Client: The target is a bacterial HIT domain-containing protein: MPADFLRPDPPAAGCELCHESGGTLVWQDDAWRVIRIADANFPGFYRVVSRQHVAEFSDLDDAARARAMTLVAVVERALRETLAPTKVNLAALGNMVPHLHWHVIARFDWDSHFPQPIWGARQREVQPPAAERLAQRLTGLDERVATALSRAS

The starting minibinder is: NRAFSAEAMRSLSDADIAELMAEIEALARARGIDIEELRAVYLEALRDLRKVEDRSSFYQLAAAFYKKLGGDLKKLQAFGTVMARRFGVEQ

Modelled complex:
């Protein structure tokens, strides 16, 4: 990984994000990858993942942290322009898989969980699922995200 | 890459659960984590996946499981890594 981390951990045995993409690979450079997570209820769902195993955001140096947030913002803008969501949620949690990854999730006030985070309690049934409702807008979204990320590089 | 599917979790057979348990045991060994005395606790959590309805109910199951593990984060993460790998659940 080209970013200068304060204390990067070695790859953890069996860490999915160290050894696999973790989702549909949309874009990557030497230090970062951006993946899409398939979910019928949350179709605009991406993660910005450090390629090196880094457990916490503050284990990165200043330049790497700034770069991570630039990539997050690029993905967020692409979601806003393409899907016109009510909000975009940004989070890095890592309690189950302690490899640094930032969620970027388009949210709609009609989605199955709004105003709860996607990990919270379901609030309503949505039929057809959000992915079907938004299908026309989702066409080419990965490519738009990848193009925007390449231009910011 | 796995999409989250509560239906896939609810459809787990006993053979699937045994396979998942073996995967967790192999991962724990690779990480130097001894879970032998907790095998029954892991199996209970895996069987409880059959009750999962959405991400929220999965994370409630995980929280209850974590308490049964005595709050041992590494042991939770052995389970969590396999769940992310097989079912696409990840925070």
């Amino acid at each position: 990984m080209p970013a200068d981390f304060l204390r990067p951990d070695p790859p953890a045995a069996g860490c999915e994000l160290c050894h696999e993409s973790g989702g549909t690979l949309v874009w990557q450079d030497d230090a970062w990858r951006v993946i899409r997570i398939a979910d019928a209820n949350f179709p605009g769902f991406y993660r910005v993942v450090s390629r090196q195993h880094v457990a916490e955001f503050s284990d990165l140096d200043d330049a790497a942290r700034a770069r991570a947030m630039t990539l997050v913002a690029v993905v967020e803008r692409a979601l806003r322009e393409t899907l016109a969501p009510t909000k975009v949620n940004l989070a890095a949690l890592g309690n189950m898989v302690p490899h640094l990854h930032w969620h970027v999730i388009a949210r709609f006030d009609w989605d199955s969980h709004f105003p709860q985070p996607i990990w919270g309690a379901r609030q309503r049934e949505v039929q057809p699922p959000a992915a079907e409702r938004l299908a026309q807008r989702l066409t080419g979204l990965d490519e738009r995200v990848a193009t925007a990320l390449s231009r910011a590089s | 890459n796995r999409a989250f599917s509560a239906e896939a979790m609810r459809s787990l057979s006993d053979a699937d659960i045994a396979e998942l348990m073996a995967e967790i045991e192999a991962l724990a060994r690779a990480r130097g984590i001894d879970i032998e005395e907790l095998r029954a606790v892991y199996l209970e959590a895996l069987r409880d996946l059959r009750k999962v309805e959405d991400r929220s109910s999965f994370y409630q199951l995980a929280a209850a499981f974590y308490k049964k593990l005595g709050g041992d984060l590494k042991k939770l993460q052995a389970f969590g890594t396999v769940m992310a790998r097989r079912f696409g659940v990840e925070q």

What is the site like?

Consultant: It is mostly loops, carrying the target's hydrophobic M96, V97, I118 and W119 and acidic D39, with R47 and H101 on strands. Every structure and binding effect here is computed rather than measured.

Client: Binder E90 touches target R47 and V97 and hydrogen-bonds to H101. Is E90M predicted to bind tighter or looser?

Consultant: Much tighter, so it becomes the working design. M90 keeps those neighbors and adds target L17, while its backbone hydrogen-bonds to R47 and W119. Flexible, uncharged methionine probably suits this partly hydrophobic pocket better than a carboxylate.

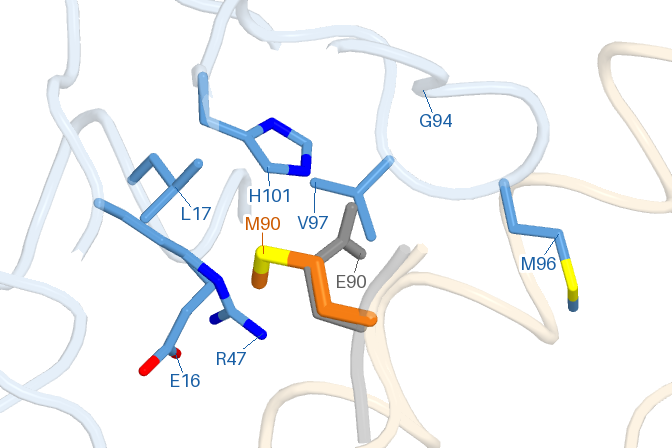
E90M, with the old side chain gray, the new orange, and target residues including L17, R47 and V97 blue. Throughout, dashed lines are the polar contacts of just the one model drawn; the text goes by what most predictions agree on, which may be fewer bonds.

Client: Binder R55 pairs with target D39, Y59 and Q77 contact target M96, and L73 grazes target N95. Could R55K+Y59L+L73Y+Q77L boost predicted binding?

Consultant: No, it likely falls sharply. No reliable pose emerges, so the cause is unclear, though leucine cannot reproduce Q77's hydrogen bond to target N95.

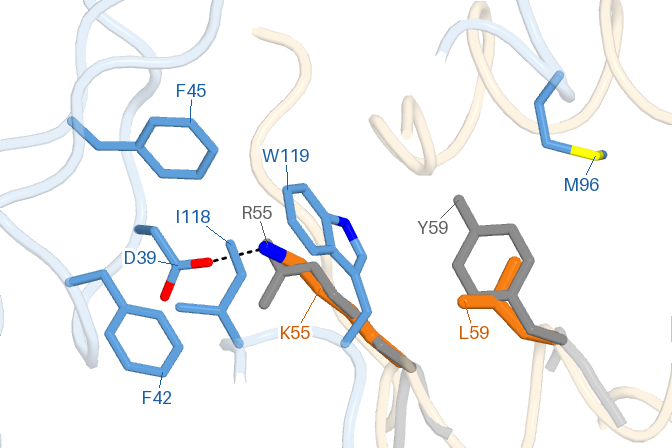
R55K+Y59L near target D39, M96 and W119.

Client: Binder N1 and L73 skim the target, while Q91 lies against target L93 and W119. What happens with N1L+L73R+Q91W?

Consultant: Predicted binding drops steeply, with no dependable placement. Tryptophan may crowd the binder's tail, but its effect isn't isolated.

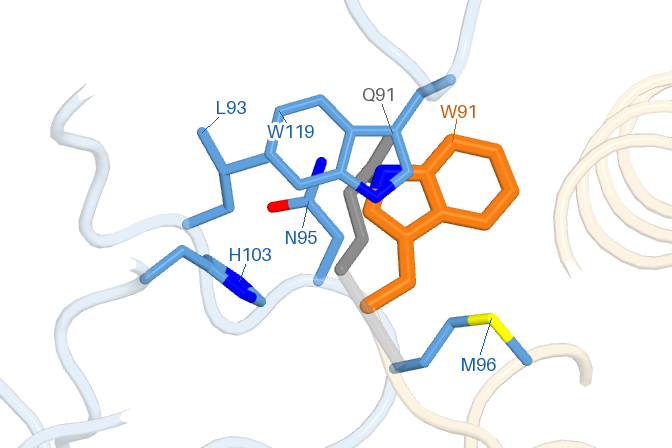
Q91W near target L93, H103 and W119.

Client: Binder A30 grazes target A13, L38 has no lasting contact, and M90 occupies the pocket. Does A30E+L38A+M90Y weaken predicted binding?

Consultant: Yes. E30 meets target A13 and Y90 keeps the pocket neighbors, but binder R55 leaves target I118 and W119. The rigid ring may shift the fit.

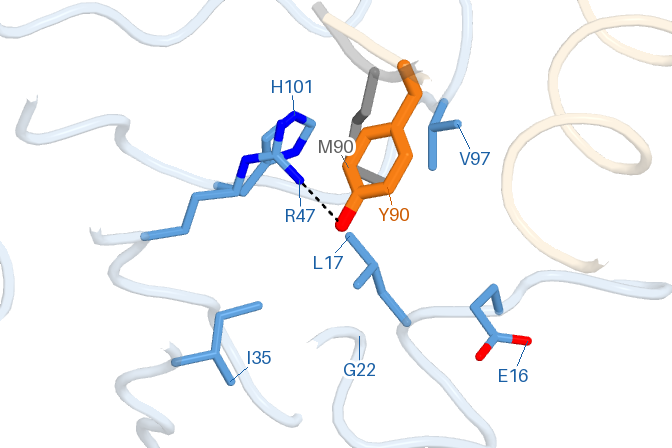
M90Y near target L17, R47 and H101.

Client: Binder R2 has no stable partner. Is R2K+A30E+M90Y modelled as tighter or looser than the working design?

Consultant: Looser. K2 forms a salt bridge with target E16, and Y90 hydrogen-bonds to target G22 and R47. Yet binder R55 again loses its packing, which may outweigh those polar gains.

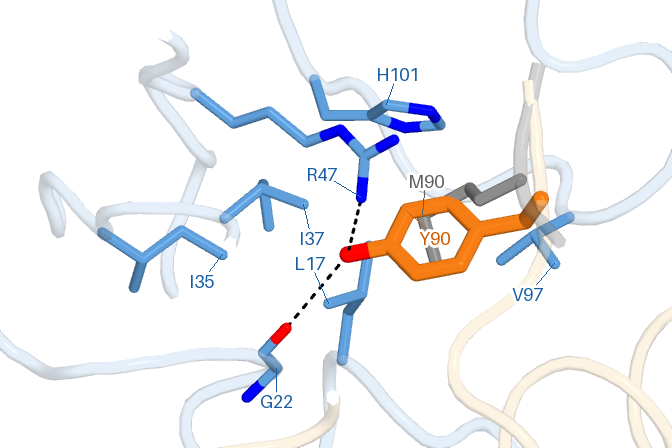
M90Y near target G22, I35 and R47.

Client: Binder N1 brushes target G23, F4 brushes target D39, and L76 rests on target M96. Could N1S+F4Y+L76V help?

Consultant: No, binding is predicted to be far weaker, and the pose is uncertain. Shorter valine might cover target M96 less well.

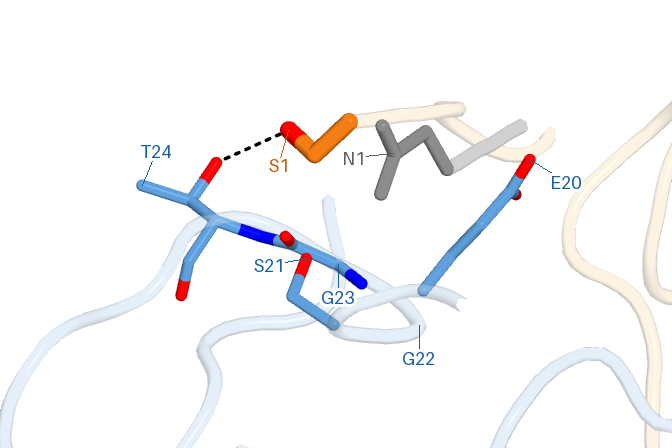
N1S near target G22, G23 and T24.

Client: Binder R55 spans target D39, I118 and W119. What happens on changing it alongside peripheral A30 and pocket residue M90, in A30E+R55Y+M90I?

Consultant: Predicted binding goes down. Y55 adds target F42 but trades the salt bridge for a hydrogen bond, and branched I90 misses target L17. Binder R31 also releases target A13. Any of these losses could matter.

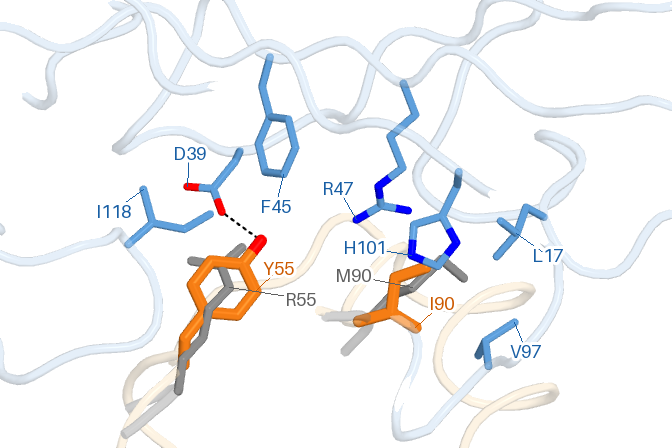
R55Y+M90I near target L17, D39 and R47.

Client: Binder S56 sits against target G120, while I33 and L61 lack steady contacts. Does I33V+S56A+L61I weaken predicted binding?

Consultant: No, it strengthens it, and this candidate becomes the working design. A56 still meets target G120. Alanine may stabilize its helix, but the contacts don't explain the gain.

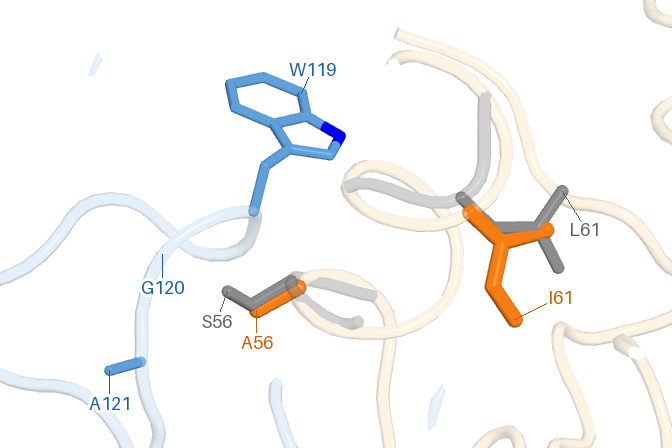
S56A+L61I near target W119, G120 and A121.

Client: Binder V41, K67 and A78 lie in helices without lasting target contacts. Is V41T+K67P+A78V expected to be tighter or looser?

Consultant: Tighter, so these mutations carry forward. None engages the target, though binder N1 gains a hydrogen bond to target G23's backbone. The benefit may be indirect.

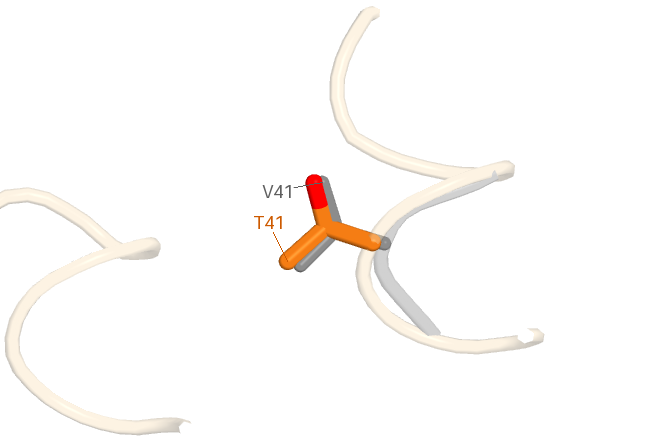
V41T, with no target residue close enough to draw.

Client: Binder N1 now hydrogen-bonds to target E16, G22 and G23, A56 meets target G120, and M90 holds the pocket. Could N1Q+A56E+M90R boost predicted binding?

Consultant: No, it likely reduces it. Q1 reaches target T24 and E56 target A121. R90 pairs with target E16 but loses H101 and sits near positive R47, where repulsion may cancel the benefit.

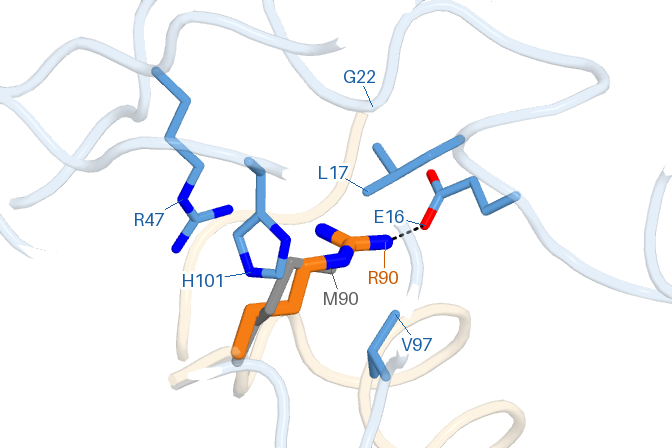
M90R near target E16, R47 and H101.

Client: Binder Q77 hydrogen-bonds to target N95, G80 and T81 skim target M96 and V97, and N1 has those same bonds. What happens with N1H+Q77A+G80A+T81E?

Consultant: Computed binding falls a long way, leaving no trustworthy pose. Removing Q77's hydrogen bond is one possible cause among several.

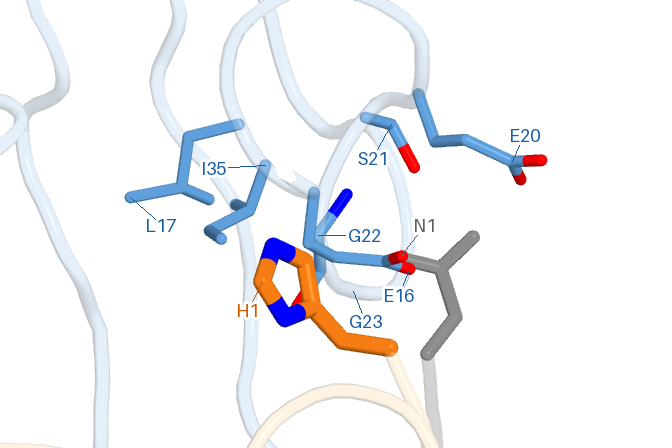
N1H, laid onto the earlier design's pose, near target E16, G22 and G23.

Client: Binder A56 touches target G120, G80 grazes target M96, and Q91's backbone bonds to target H103. Does A56P+G80L+Q91P weaken predicted binding?

Consultant: Yes, greatly, and the placement is unresolved. Proline could distort the helix or tail, and leucine may not fit where glycine sits.

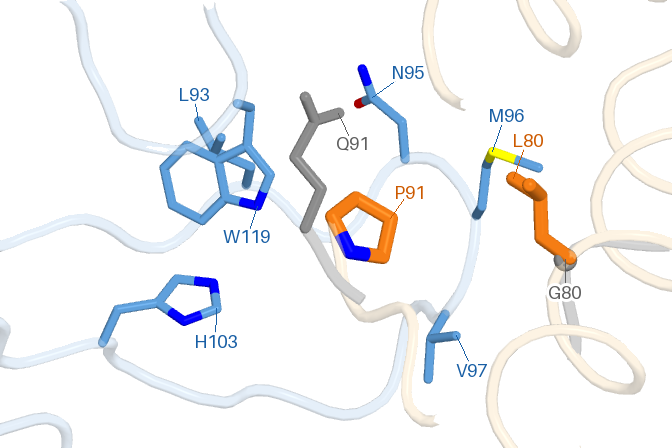
G80L+Q91P, laid onto the earlier design's pose, near target M96, H103 and W119.

Client: Binder F79 contacts target M96 and N1 target G23, while L38 and A64 lack steady partners. Is N1M+L38D+A64E+F79L predicted to be tighter or looser?

Consultant: Tighter, making it the working design. L79 keeps target M96, while M1, D38 and E64 make no lasting contact. N1's hydrogen bonds therefore seem dispensable, but the contacts leave the improvement unexplained.

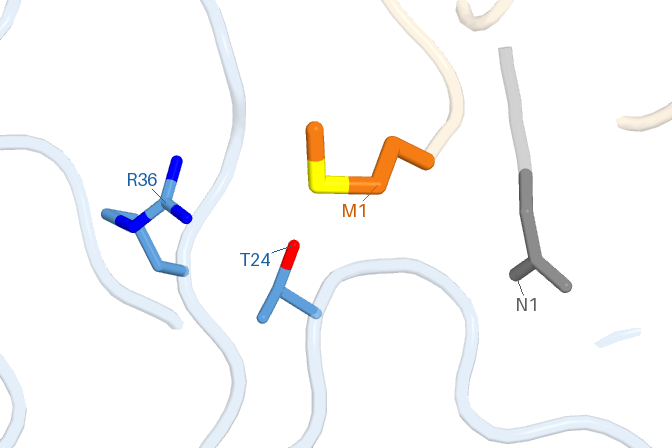
N1M, with the old binder laid onto the new pose, near target T24 and R36.

Client: Binder A3 touches target A38, A30 grazes target A13, and F58 leans on target M96. Could A3I+A30G+F58V help?

Consultant: No, expected binding is much weaker. I3 keeps its neighbor, but V58 loses target M96, and binder R55 leaves target I118 and W119. Valine is probably too short, and glycine may loosen its helix.

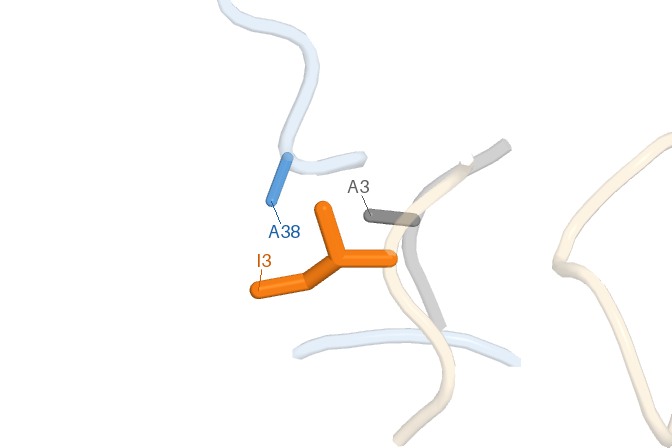
A3I beside target A38.

Client: Binder R2 has no steady partner, R55 pairs with target D39, and L76 contacts target M96. What happens with R2V+R55M+L76F?

Consultant: Predicted binding declines. F76 retains target M96, but M55 keeps only target W119, losing D39 and I118. Methionine offers arginine's greasy stem without its charge, which plausibly matters here.

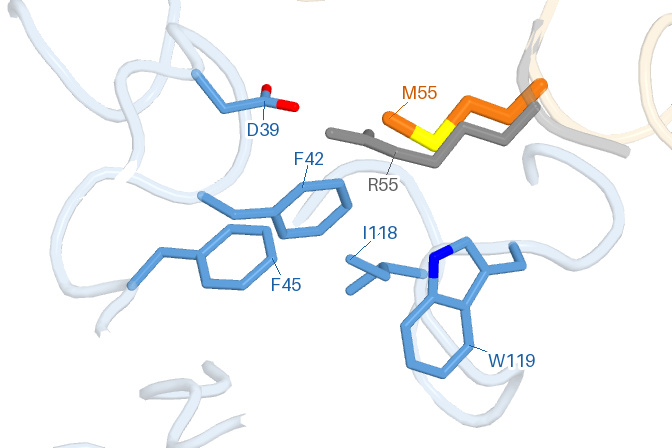
R55M near target D39, I118 and W119.

Client: Binder A3 meets target A38, A30 skims target A13, Y59 spans target M96 and W119, and M90 fills the pocket. Does A3R+A30G+Y59K+M90S weaken predicted binding?

Consultant: Yes, severely, with no credible pose. Charged lysine and small serine would probably give up hydrophobic packing in both places.

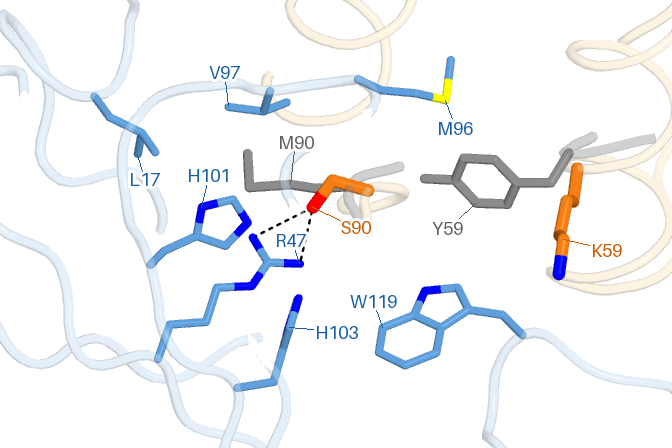
Y59K+M90S near target L17, M96 and W119.

Client: Binder D54 and L73 brush target R122 and N95 respectively, while Y59 and L76 contact target M96. Is D54T+Y59A+L73I+L76A modelled as tighter or looser?

Consultant: Far looser. T54 engages target H113 and R122, and A76 still reaches target M96. However, A59 only grazes target W119, and binder F58 and A62 lose target M96. Trimming large side chains seems to unsettle the whole cluster.

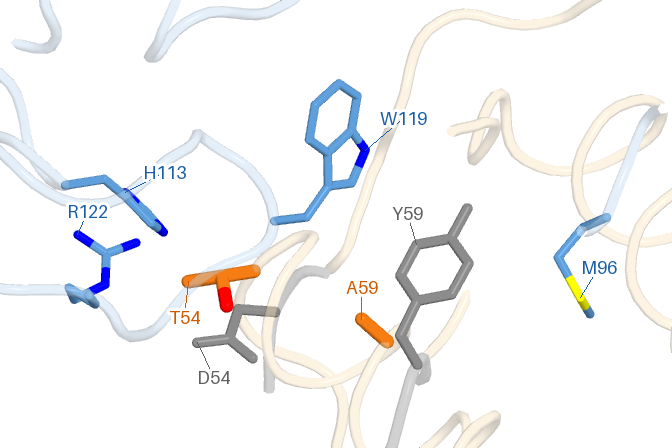
D54T+Y59A near target M96, H113, W119 and R122.

Client: Binder R31 and Q77 bond to the target backbone at A13 and N95, A56 meets target G120, and A84 skims target V97. Could R31D+A56R+Q77E+A84P boost predicted binding?

Consultant: No, it likely drops sharply, and no pose is convincing. Carboxylates cannot donate hydrogen bonds to backbone carbonyls, and proline may disrupt the helix.

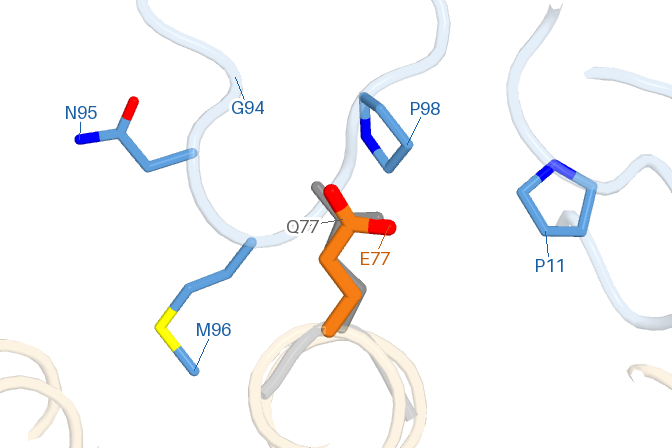
Q77E, laid onto the earlier design's pose, near target N95, M96 and P98.

Client: Which design comes out best?

Consultant: The one carrying N1M+I33V+L38D+V41T+S56A+L61I+A64E+K67P+A78V+F79L+E90M, predicted to bind far better than the start: MRAFSAEAMRSLSDADIAELMAEIEALARARGVDIEEDRATYLEALRDLRKVEDRASFYQIAAEFYPKLGGDLKKLQVLGTVMARRFGVMQ

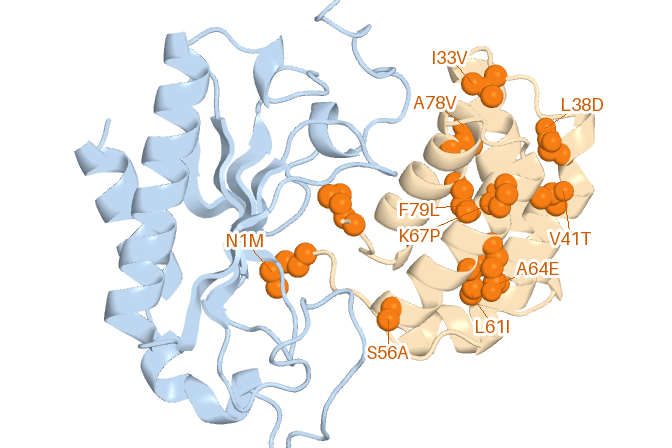
The final complex, with the target pale blue, the binder pale orange, and side chains that differ from the start as orange spheres.

Client: What does this target want from a binder?

Consultant: The predictions favor flexible, hydrophobic methionine at binder position 90, against target L17, R47, V97 and H101. That is the only mutation tested alone, so the rest is inference.

They also favor surrounding target M96 with hydrophobic binder residues: F58, Y59, A62, L76 and L79. Binder R55 offers charge to target D39 and packing to I118 and W119, while small A56 fits against target G120. Binder R31, Q77 and R85 hydrogen-bond to the target backbone, and Q91 sets the tail against target L93 and W119.

The predictions argue against shrinking the binder's aromatics at 58 and 59, removing the charge at 55, placing proline at the interface, or putting charged, tiny, beta-branched or aromatic residues at 90.